A surface that mixes charged side chains with exposed hydrophobic ones poses a chemical problem: a binder must cover the nonpolar parts while compensating any polar group it strips of water. Here that surface belongs to a DUF402 domain-containing protein from Rhodobacterales, and the binder is an antibody Fv. All structures and outcomes are computed, so every statement about binding is a prediction from a modeled interface.

Target sequence: MSSMTDQLMAEQLAQHGTMQFAITAPTFRIKRPGARPLIFEGVELAMAMSFTPSLPNWYEVNLYRTSDQRFVVAVRLFFQSEAEQDQIRAWDFETLDQALEKLSQYDAGQDVRVSLDQADLSLPPAELAAMALELRARVDSARRHFASLLGEFFFELDTIKVPVPRGRA

Starting design: VH: QVQLQQSGGGLVQPGGSMKIFCAASGFIDDDDDMDWVRQSPEKGLEWVAEIDTDDYSTETYYAESVKGRFTITRDDSKSRMSLQMNSLRAEDTGIYYCSGRLKFNSYWGQGTTVTVSS VL: DIQLTQTPLSLPVSLGDQASISCRSSQSLPRSVIQGRIHWYLQKPGQSPKLLIYKLPIRASGVPDRFSGSGSGTDFTLKISSVEAEDLGVYFCSQDYGGITFGGGTKLEIK

Modelled complex:
Amino acid sequence: MSSMTDQLMAEQLAQHGTMQFAITAPTFRIKRPGARPLIFEGVELAMAMSFTPSLPNWYEVNLYRTSDQRFVVAVRLFFQSEAEQDQIRAWDFETLDQALEKLSQYDAGQDVRVSLDQADLSLPPAELAAMALELRARVDSARRHFASLLGEFFFELDTIKVPVPRGRA
Amino acid sequence: QVQLQQSGGGLVQPGGSMKIFCAASGFIDDDDDMDWVRQSPEKGLEWVAEIDTDDYSTETYYAESVKGRFTITRDDSKSRMSLQMNSLRAEDTGIYYCSGRLKFNSYWGQGTTVTVSS
Amino acid sequence: DIQLTQTPLSLPVSLGDQASISCRSSQSLPRSVIQGRIHWYLQKPGQSPKLLIYKLPIRASGVPDRFSGSGSGTDFTLKISSVEAEDLGVYFCSQDYGGITFGGGTKLEIK
């Protein structure tokens, strides 16, 4: 590991393709609801997930380096209930800094579902206000949940001590 | 309640060909990966092939020991999968399972025995 | 492909004992992804394998909380806190980071 991280001569990663372990890298296929899958050859650089048995859902964050020197980020939201459809978002970028910035800017609040029916909208103002506060609490909870996971993810990424070639170019 | 029912198998001479099948009953997610895994006393559990299908594409993957000899296919309904095995060798002998996974569940067929012997 | 070596090959226990099964990978996997690529299965006599642990530490549906998976570096462990009769059988680890491979199995059996 340390000899790999000392490859700040890791210009070889950027200029000459993948390191040796990446030469044997598999093909990844990241399926996305309602969109074409992202398909690439490469290596998974880092992953973290926020699974606990007591929560109804959890996130998985993945970072990949492609054989053609791009970076792919996936944010996956899994549900313990089989009735809930998992949510997957993924993007590719030319540089690691762009990929990490995408993760830093990800708003987990967008993943909180809101369902109001006609009867809910006819409720007294105090009850509507309570529903709005509950929704805000759920959004805040989702944002804190993801922020905590992202902190763990960045810590794990730092422990491999590989300055990312494209992020430094 | 996904149930995978396998069929085919039996005795075949070295160099021969055989096709084995896996049919799903119950609900199958269109995006599930489907695999063949074989088991023998000498090698234990050994992944053989995978087919990964959705509305946009189909990808197939093979273990090096079977590449070029085996072909995995899945029909358009995605409820039936098959493995065409050509140029069979004694080391291909074993119990063949089809398998799929949905979230935290795994679904395995009952196994079908393929014996390659003269 | 990455090879997995399980120990012990046979693990005799008494009901109620704690059991611990080891799985070691032939290559260092990146630490940042290693737990997400190790899975555990149980094969009971006359049955096909069933998933126990998915992407450490996630238990598969219906798996009791007496089962837990953990791992560090190249070493991974399945623990059963109190063995019950239904837990007897052969346990396999698997990995899907460098190919898809399985360990050789560990038979959990009564003393």

Numbering is sequential along each chain. The starting design is the first lead, and each trial is compared with the current lead.

## Trial 1

Heavy-chain p.Asp32Glu + p.Ser57Gln is expected to leave affinity about unchanged, so the lead stays. Either acid at position 32 only grazes target Lys31. Heavy-chain Ser57 hydrogen-bonds to target Arg29, whereas glutamine merely brushes Arg29, Pro37 and Ile39, suggesting that this bonding is dispensable.

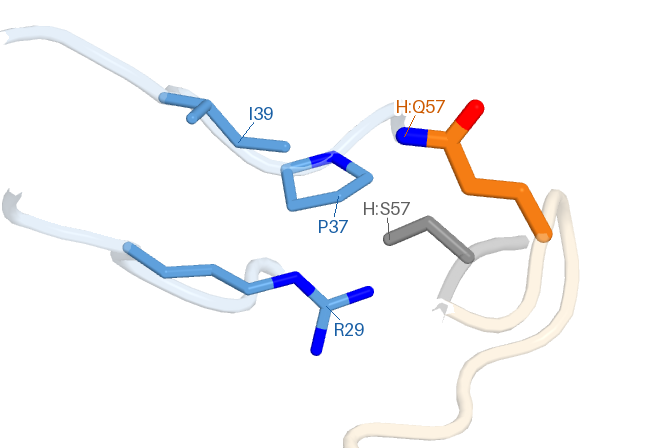
Heavy-chain p.Ser57Gln near target Arg29, Pro37 and Ile39, with the old side chain gray, the new one orange and target residues blue. These views use one predicted model apiece and draw its polar contacts as dashes; a bond that most other predictions lack is treated as absent in the text.

## Trial 2

Heavy-chain p.Asp52Ala is expected to enhance affinity and becomes the current lead. The aspartate forms salt bridges with target Arg29 and Lys31, plus a backbone hydrogen bond to Arg29; alanine keeps only the packing against Arg29. Heavy-chain Ser57 loses a hydrogen bond to that arginine, but heavy-chain Asp33 now pairs with it, and light-chain Lys55 no longer lies near the like-charged target Arg76. Perhaps this acid-rich region has a carboxylate to spare.

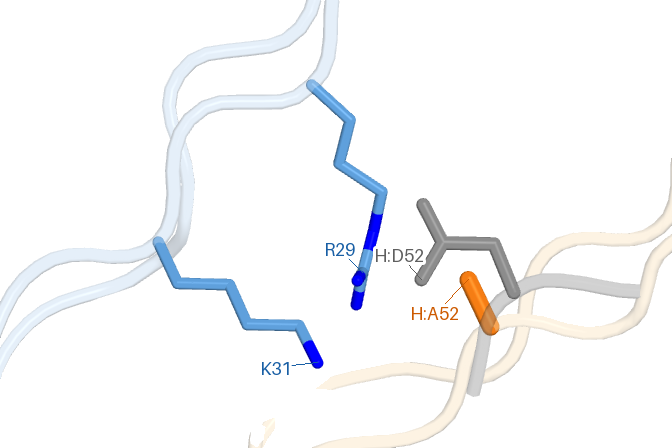
Heavy-chain p.Asp52Ala beside target Arg29 and Lys31.

## Trial 3

Heavy-chain p.Asp31Phe with light-chain p.Ser28Thr + p.Tyr97Trp is expected to reduce affinity. Light-chain Tyr97, in CDR-L3, lies against target Pro26, Phe28 and Glu44 and hydrogen-bonds to the Glu44 backbone; tryptophan instead rests on Val43. Heavy-chain Phe31 loses contact with target Lys31, although heavy-chain Asp32 takes over, and light-chain position 28 remains peripheral. No single mutation can be blamed.

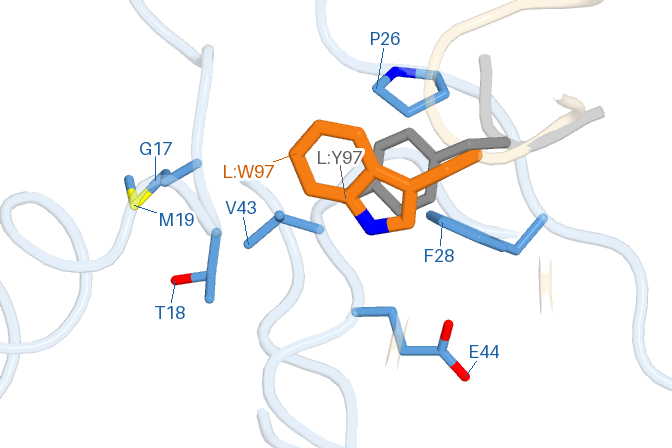
Light-chain p.Tyr97Trp near target Pro26, Phe28, Val43 and Glu44.

## Trial 4

Reduced affinity is expected from light-chain p.Ile58Phe. This CDR-L2 isoleucine covers a hydrophobic patch of target Met49, Phe51 and Trp58, but phenylalanine retains only Met49. Heavy-chain Tyr56 and Lys103 also lose hydrogen bonds to the target backbone. The large, flat ring probably fits poorly despite being nonpolar.

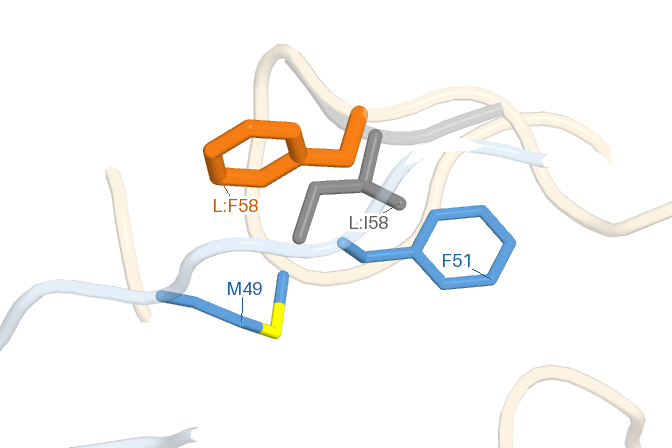
Light-chain p.Ile58Phe near target Met49 and Phe51, with the old binder laid onto the new pose.

## Trial 5

Heavy-chain p.Ala52Ile + p.Glu59Asp with light-chain p.Gly36Lys is expected to reduce affinity sharply. In the lead, these positions meet target Arg29, Ile39 and, faintly, Met47, respectively. The variant has no reliable modeled pose, so crowding at the former alanine or glycine is only a conjecture.

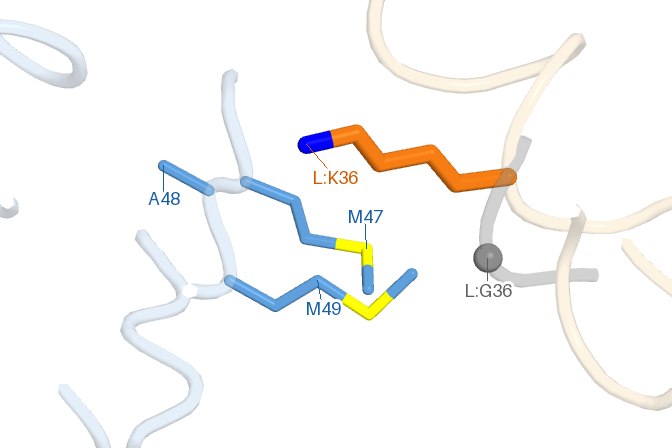
Light-chain p.Gly36Lys near target Met47, Ala48 and Met49.

## Trial 6

Light-chain p.Pro30Val + p.Gly98Ser is expected to enhance affinity, and both mutations are carried forward. Proline rests on target Ile160, while valine lightly touches Leu45, Glu156 and Ile160. Serine extends the glycine's faint contact with target Pro26 to Thr24, and light-chain Ser32 loses its packing on Glu156. These small changes do not explain the gain.

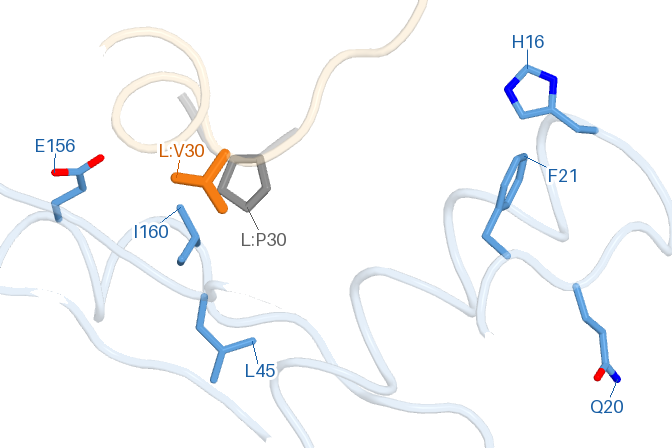
Light-chain p.Pro30Val near target Leu45, Glu156 and Ile160.

## Trial 7

A large reduction in affinity is expected from heavy-chain p.Tyr56Leu with light-chain p.Ile58Met. The CDR-H2 tyrosine lies along the target loop from Gly34 to Pro37, hydrogen-bonding to the backbone of Gly34 and Ala35. Leucine lacks a polar group and covers only Ala35 and Arg36. Methionine keeps target Phe51 and Trp58 but releases Met49. Either loss may contribute.

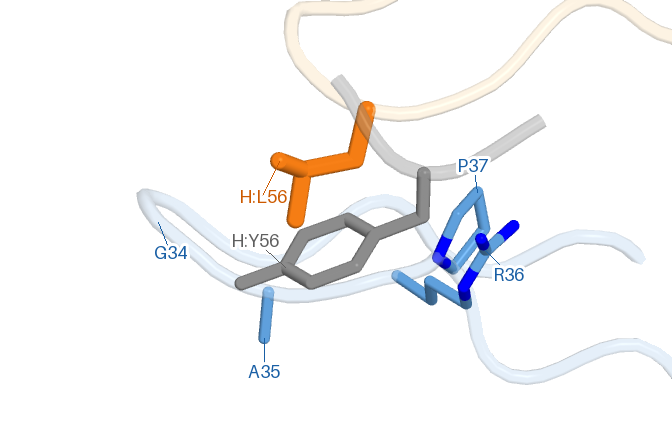
Heavy-chain p.Tyr56Leu beside target Gly34, Ala35, Arg36 and Pro37.

## Trial 8

Light-chain p.Tyr54Ile + p.Tyr97Gly is expected to reduce affinity. Framework position 54 loses its hold on target Trp58, and glycine at position 97 only skims target Phe28, with no hydrogen bond to Glu44. The binder shifts, and the contacts it picks up elsewhere apparently cannot replace those of the aromatic rings.

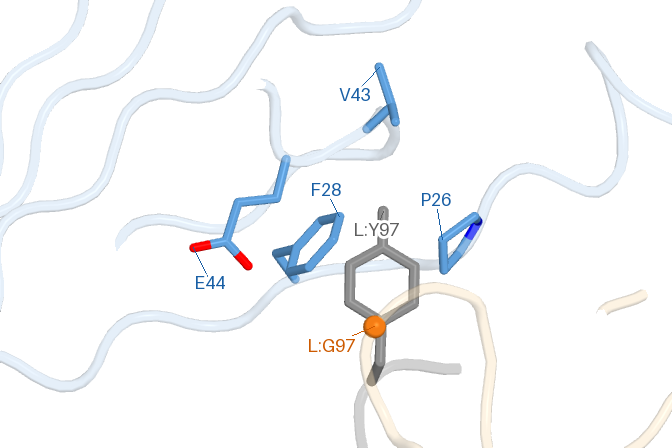
Light-chain p.Tyr97Gly near target Pro26, Phe28, Val43 and Glu44.

## Trial 9

Affinity is expected to fall steeply with heavy-chain p.Tyr56Glu and light-chain p.Arg31Leu + p.Val33Thr. Glutamate abandons the target loop that tyrosine holds. Threonine gives up valine's packing on target Glu44 and Ala46, hardly reaching Met47. Leucine does find target Leu45 and Ile160, where arginine has no stable contact, but the pose moves and heavy-chain Ala52 and Asp54 lose target Arg29. New salt bridges elsewhere seem insufficient compensation.

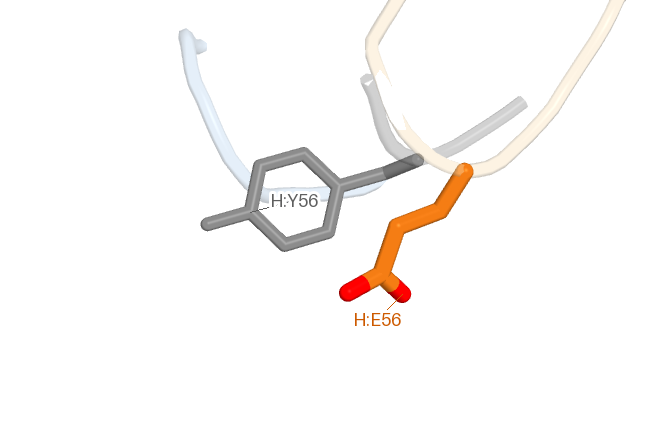
Heavy-chain p.Tyr56Glu, with the old binder laid onto the new pose and no target residue close enough to draw.

## Trial 10

Light-chain p.Gly36Tyr is expected to reduce affinity. Where this CDR-L1 glycine scarcely meets target Met47, tyrosine packs against Met47 and Met49. However, the pose shifts: heavy-chain Tyr56 loses its hydrogen bonds to the target loop, and light-chain Tyr97 leaves target Pro26. The local gain may carry a cost elsewhere.

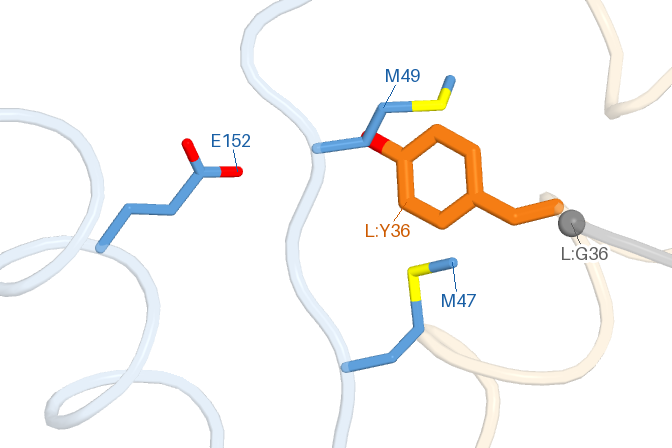
Light-chain p.Gly36Tyr near target Met47, Met49 and Glu152.

## Trial 11

Heavy-chain p.Ala52Gln + p.Lys103Asn with light-chain p.Val33Leu is expected to reduce affinity greatly. Asparagine cannot reproduce the CDR-H3 lysine's salt bridge with target Asp86. The other mutations enlarge side chains already resting on target Arg29 and on Glu44 and Ala46. No dependable pose emerges, leaving the cause unresolved.

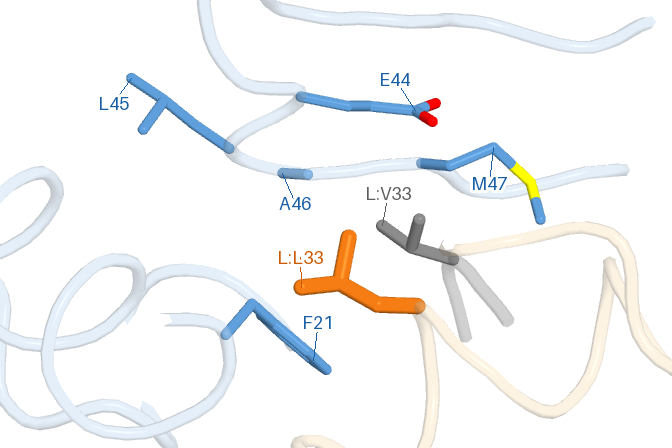
Light-chain p.Val33Leu near target Glu44, Leu45 and Ala46.

## Trial 12

Little change in affinity is expected from light-chain p.Leu29Phe, which is not kept. Leucine has no lasting target contact; phenylalanine packs against target Phe21 and forms a backbone hydrogen bond with Gln20. Light-chain Ser32 also reaches target Met47. Why these additions bring no predicted benefit is unclear.

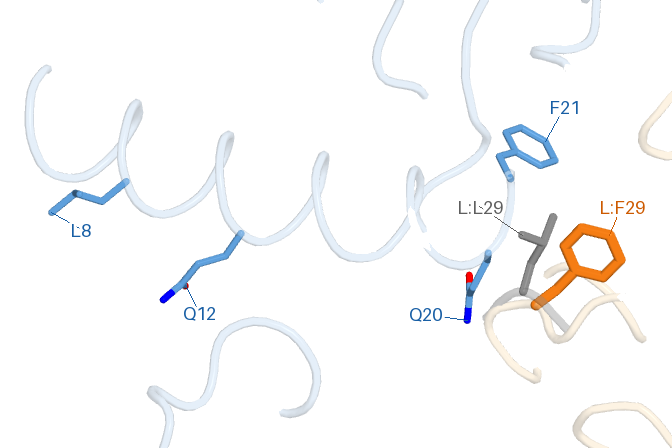
Light-chain p.Leu29Phe near target Gln20 and Phe21.

## Trial 13

Light-chain p.Ile58Ser + p.Tyr97Phe is expected to reduce affinity severely, and no trustworthy pose results. Serine is small and polar where isoleucine covers target Met49, Phe51 and Trp58, while phenylalanine lacks the hydroxyl that presumably bonds to the target Glu44 backbone. This trial cannot separate the effects.

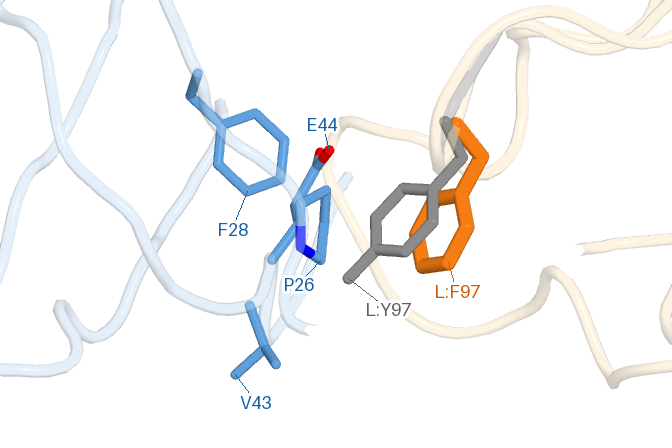
Light-chain p.Tyr97Phe near target Pro26, Phe28 and Glu44, with the variant laid onto the earlier design's pose.

## Trial 14

Enhanced affinity is expected from light-chain p.Arg31Gly + p.Pro57Leu + p.Ile58Pro, which becomes the current lead. Leucine at position 57 adds target Phe51 to the old proline's Met49 contact, while proline at position 58 retains Phe51 and Trp58. Glycine lightly touches target Glu156 and Ile160, replacing an arginine without a steady partner. Sharing the hydrophobic patch between neighbors may improve the fit, though no mutation is isolated.

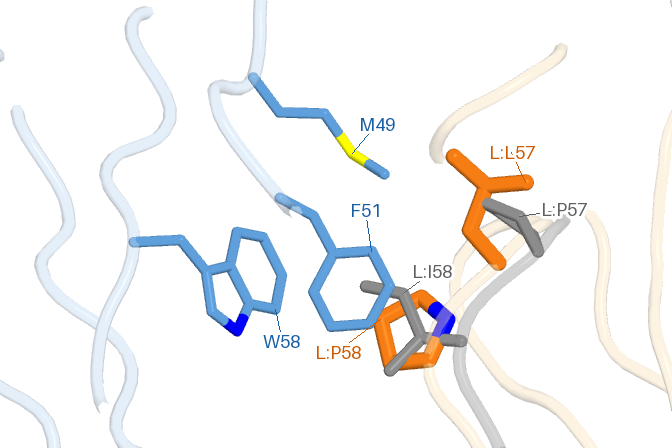
Light-chain p.Pro57Leu + p.Ile58Pro beside target Met49, Phe51 and Trp58.

## Trial 15

Light-chain p.Gly36Tyr, now made in this lead, is again expected to reduce affinity. Tyrosine once more packs against target Met47 and Met49, this time without evident losses elsewhere. The contacts therefore do not explain the penalty; the loop may need glycine's small size or backbone freedom.

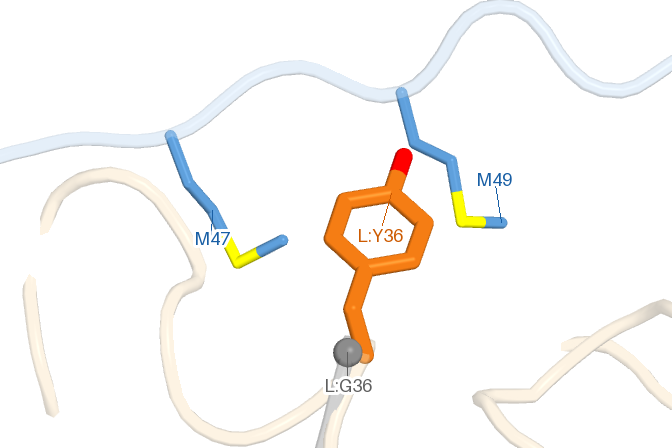
Light-chain p.Gly36Tyr beside target Met47 and Met49.

## Trial 16

With light-chain p.Gly36Tyr + p.Leu56Asn + p.Pro58Ile, affinity is expected to drop. Tyrosine meets the same target methionines, and position 56 stays out of contact. Isoleucine regains target Met49, but light-chain Leu57 loses Met49 and Phe51. Since the tyrosine alone is unfavorable, the other mutations cannot be judged separately.

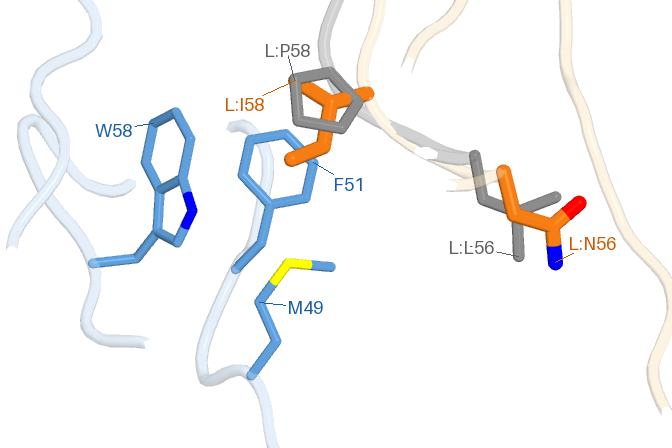
Light-chain p.Leu56Asn + p.Pro58Ile near target Met49, Phe51 and Trp58.

## Trial 17

Light-chain p.Tyr97Phe alone is expected to reduce affinity drastically. Without the hydroxyl, the hydrogen bond to the target Glu44 backbone disappears, the ring leaves Pro26 and Phe28 and only grazes Glu44, and the pose shifts. The hydroxyl probably anchors the ring, consistent with the poorer results of variants carrying tryptophan or glycine here.

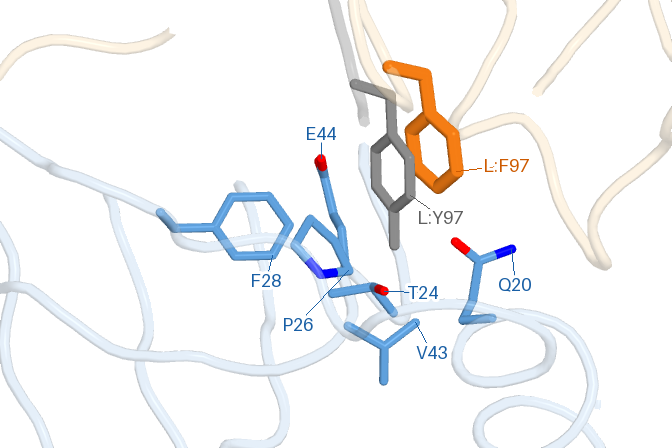
Light-chain p.Tyr97Phe near target Pro26, Phe28, Val43 and Glu44.

## What the predictions favor

The best design is the lead from trial 14, combining heavy-chain p.Asp52Ala with light-chain p.Pro30Val + p.Arg31Gly + p.Pro57Leu + p.Ile58Pro + p.Gly98Ser. It has a confidently modeled interface and is expected to have much greater affinity than the starting design.

Final design: VH: QVQLQQSGGGLVQPGGSMKIFCAASGFIDDDDDMDWVRQSPEKGLEWVAEIATDDYSTETYYAESVKGRFTITRDDSKSRMSLQMNSLRAEDTGIYYCSGRLKFNSYWGQGTTVTVSS VL: DIQLTQTPLSLPVSLGDQASISCRSSQSLVGSVIQGRIHWYLQKPGQSPKLLIYKLLPRASGVPDRFSGSGSGTDFTLKISSVEAEDLGVYFCSQDYSGITFGGGTKLEIK

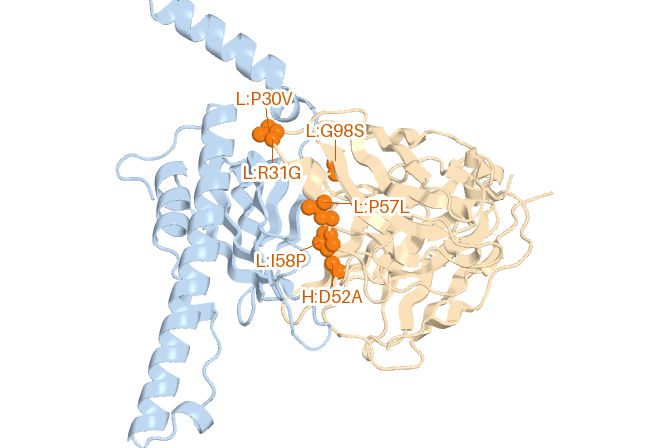
The whole final complex, with the target pale blue, the binder pale orange and side chains that differ from the start as orange spheres.

The predictions favor tyrosines that both pack and hydrogen-bond to the target backbone: light-chain Tyr97 at target Glu44 and, on less direct evidence, heavy-chain Tyr56 at target Ala35. The target's Met49, Phe51 and Trp58 patch suits nonaromatic hydrophobic side chains such as light-chain Leu57 and Pro58, with light-chain Tyr54 alongside.

Complementary charges complete the modeled interface. Heavy-chain Asp33, Asp54 and Lys103 pair with target Lys31, Arg29 and Asp86, respectively, and light-chain Arg37 and Lys55 with target Glu44 and Glu60. Yet alanine is preferred to another acid at heavy-chain position 52.

The predictions disfavor removing the light-chain Tyr97 hydroxyl, placing phenylalanine at light-chain position 58, or replacing light-chain Gly36 with tyrosine, even though that adds contact with the target.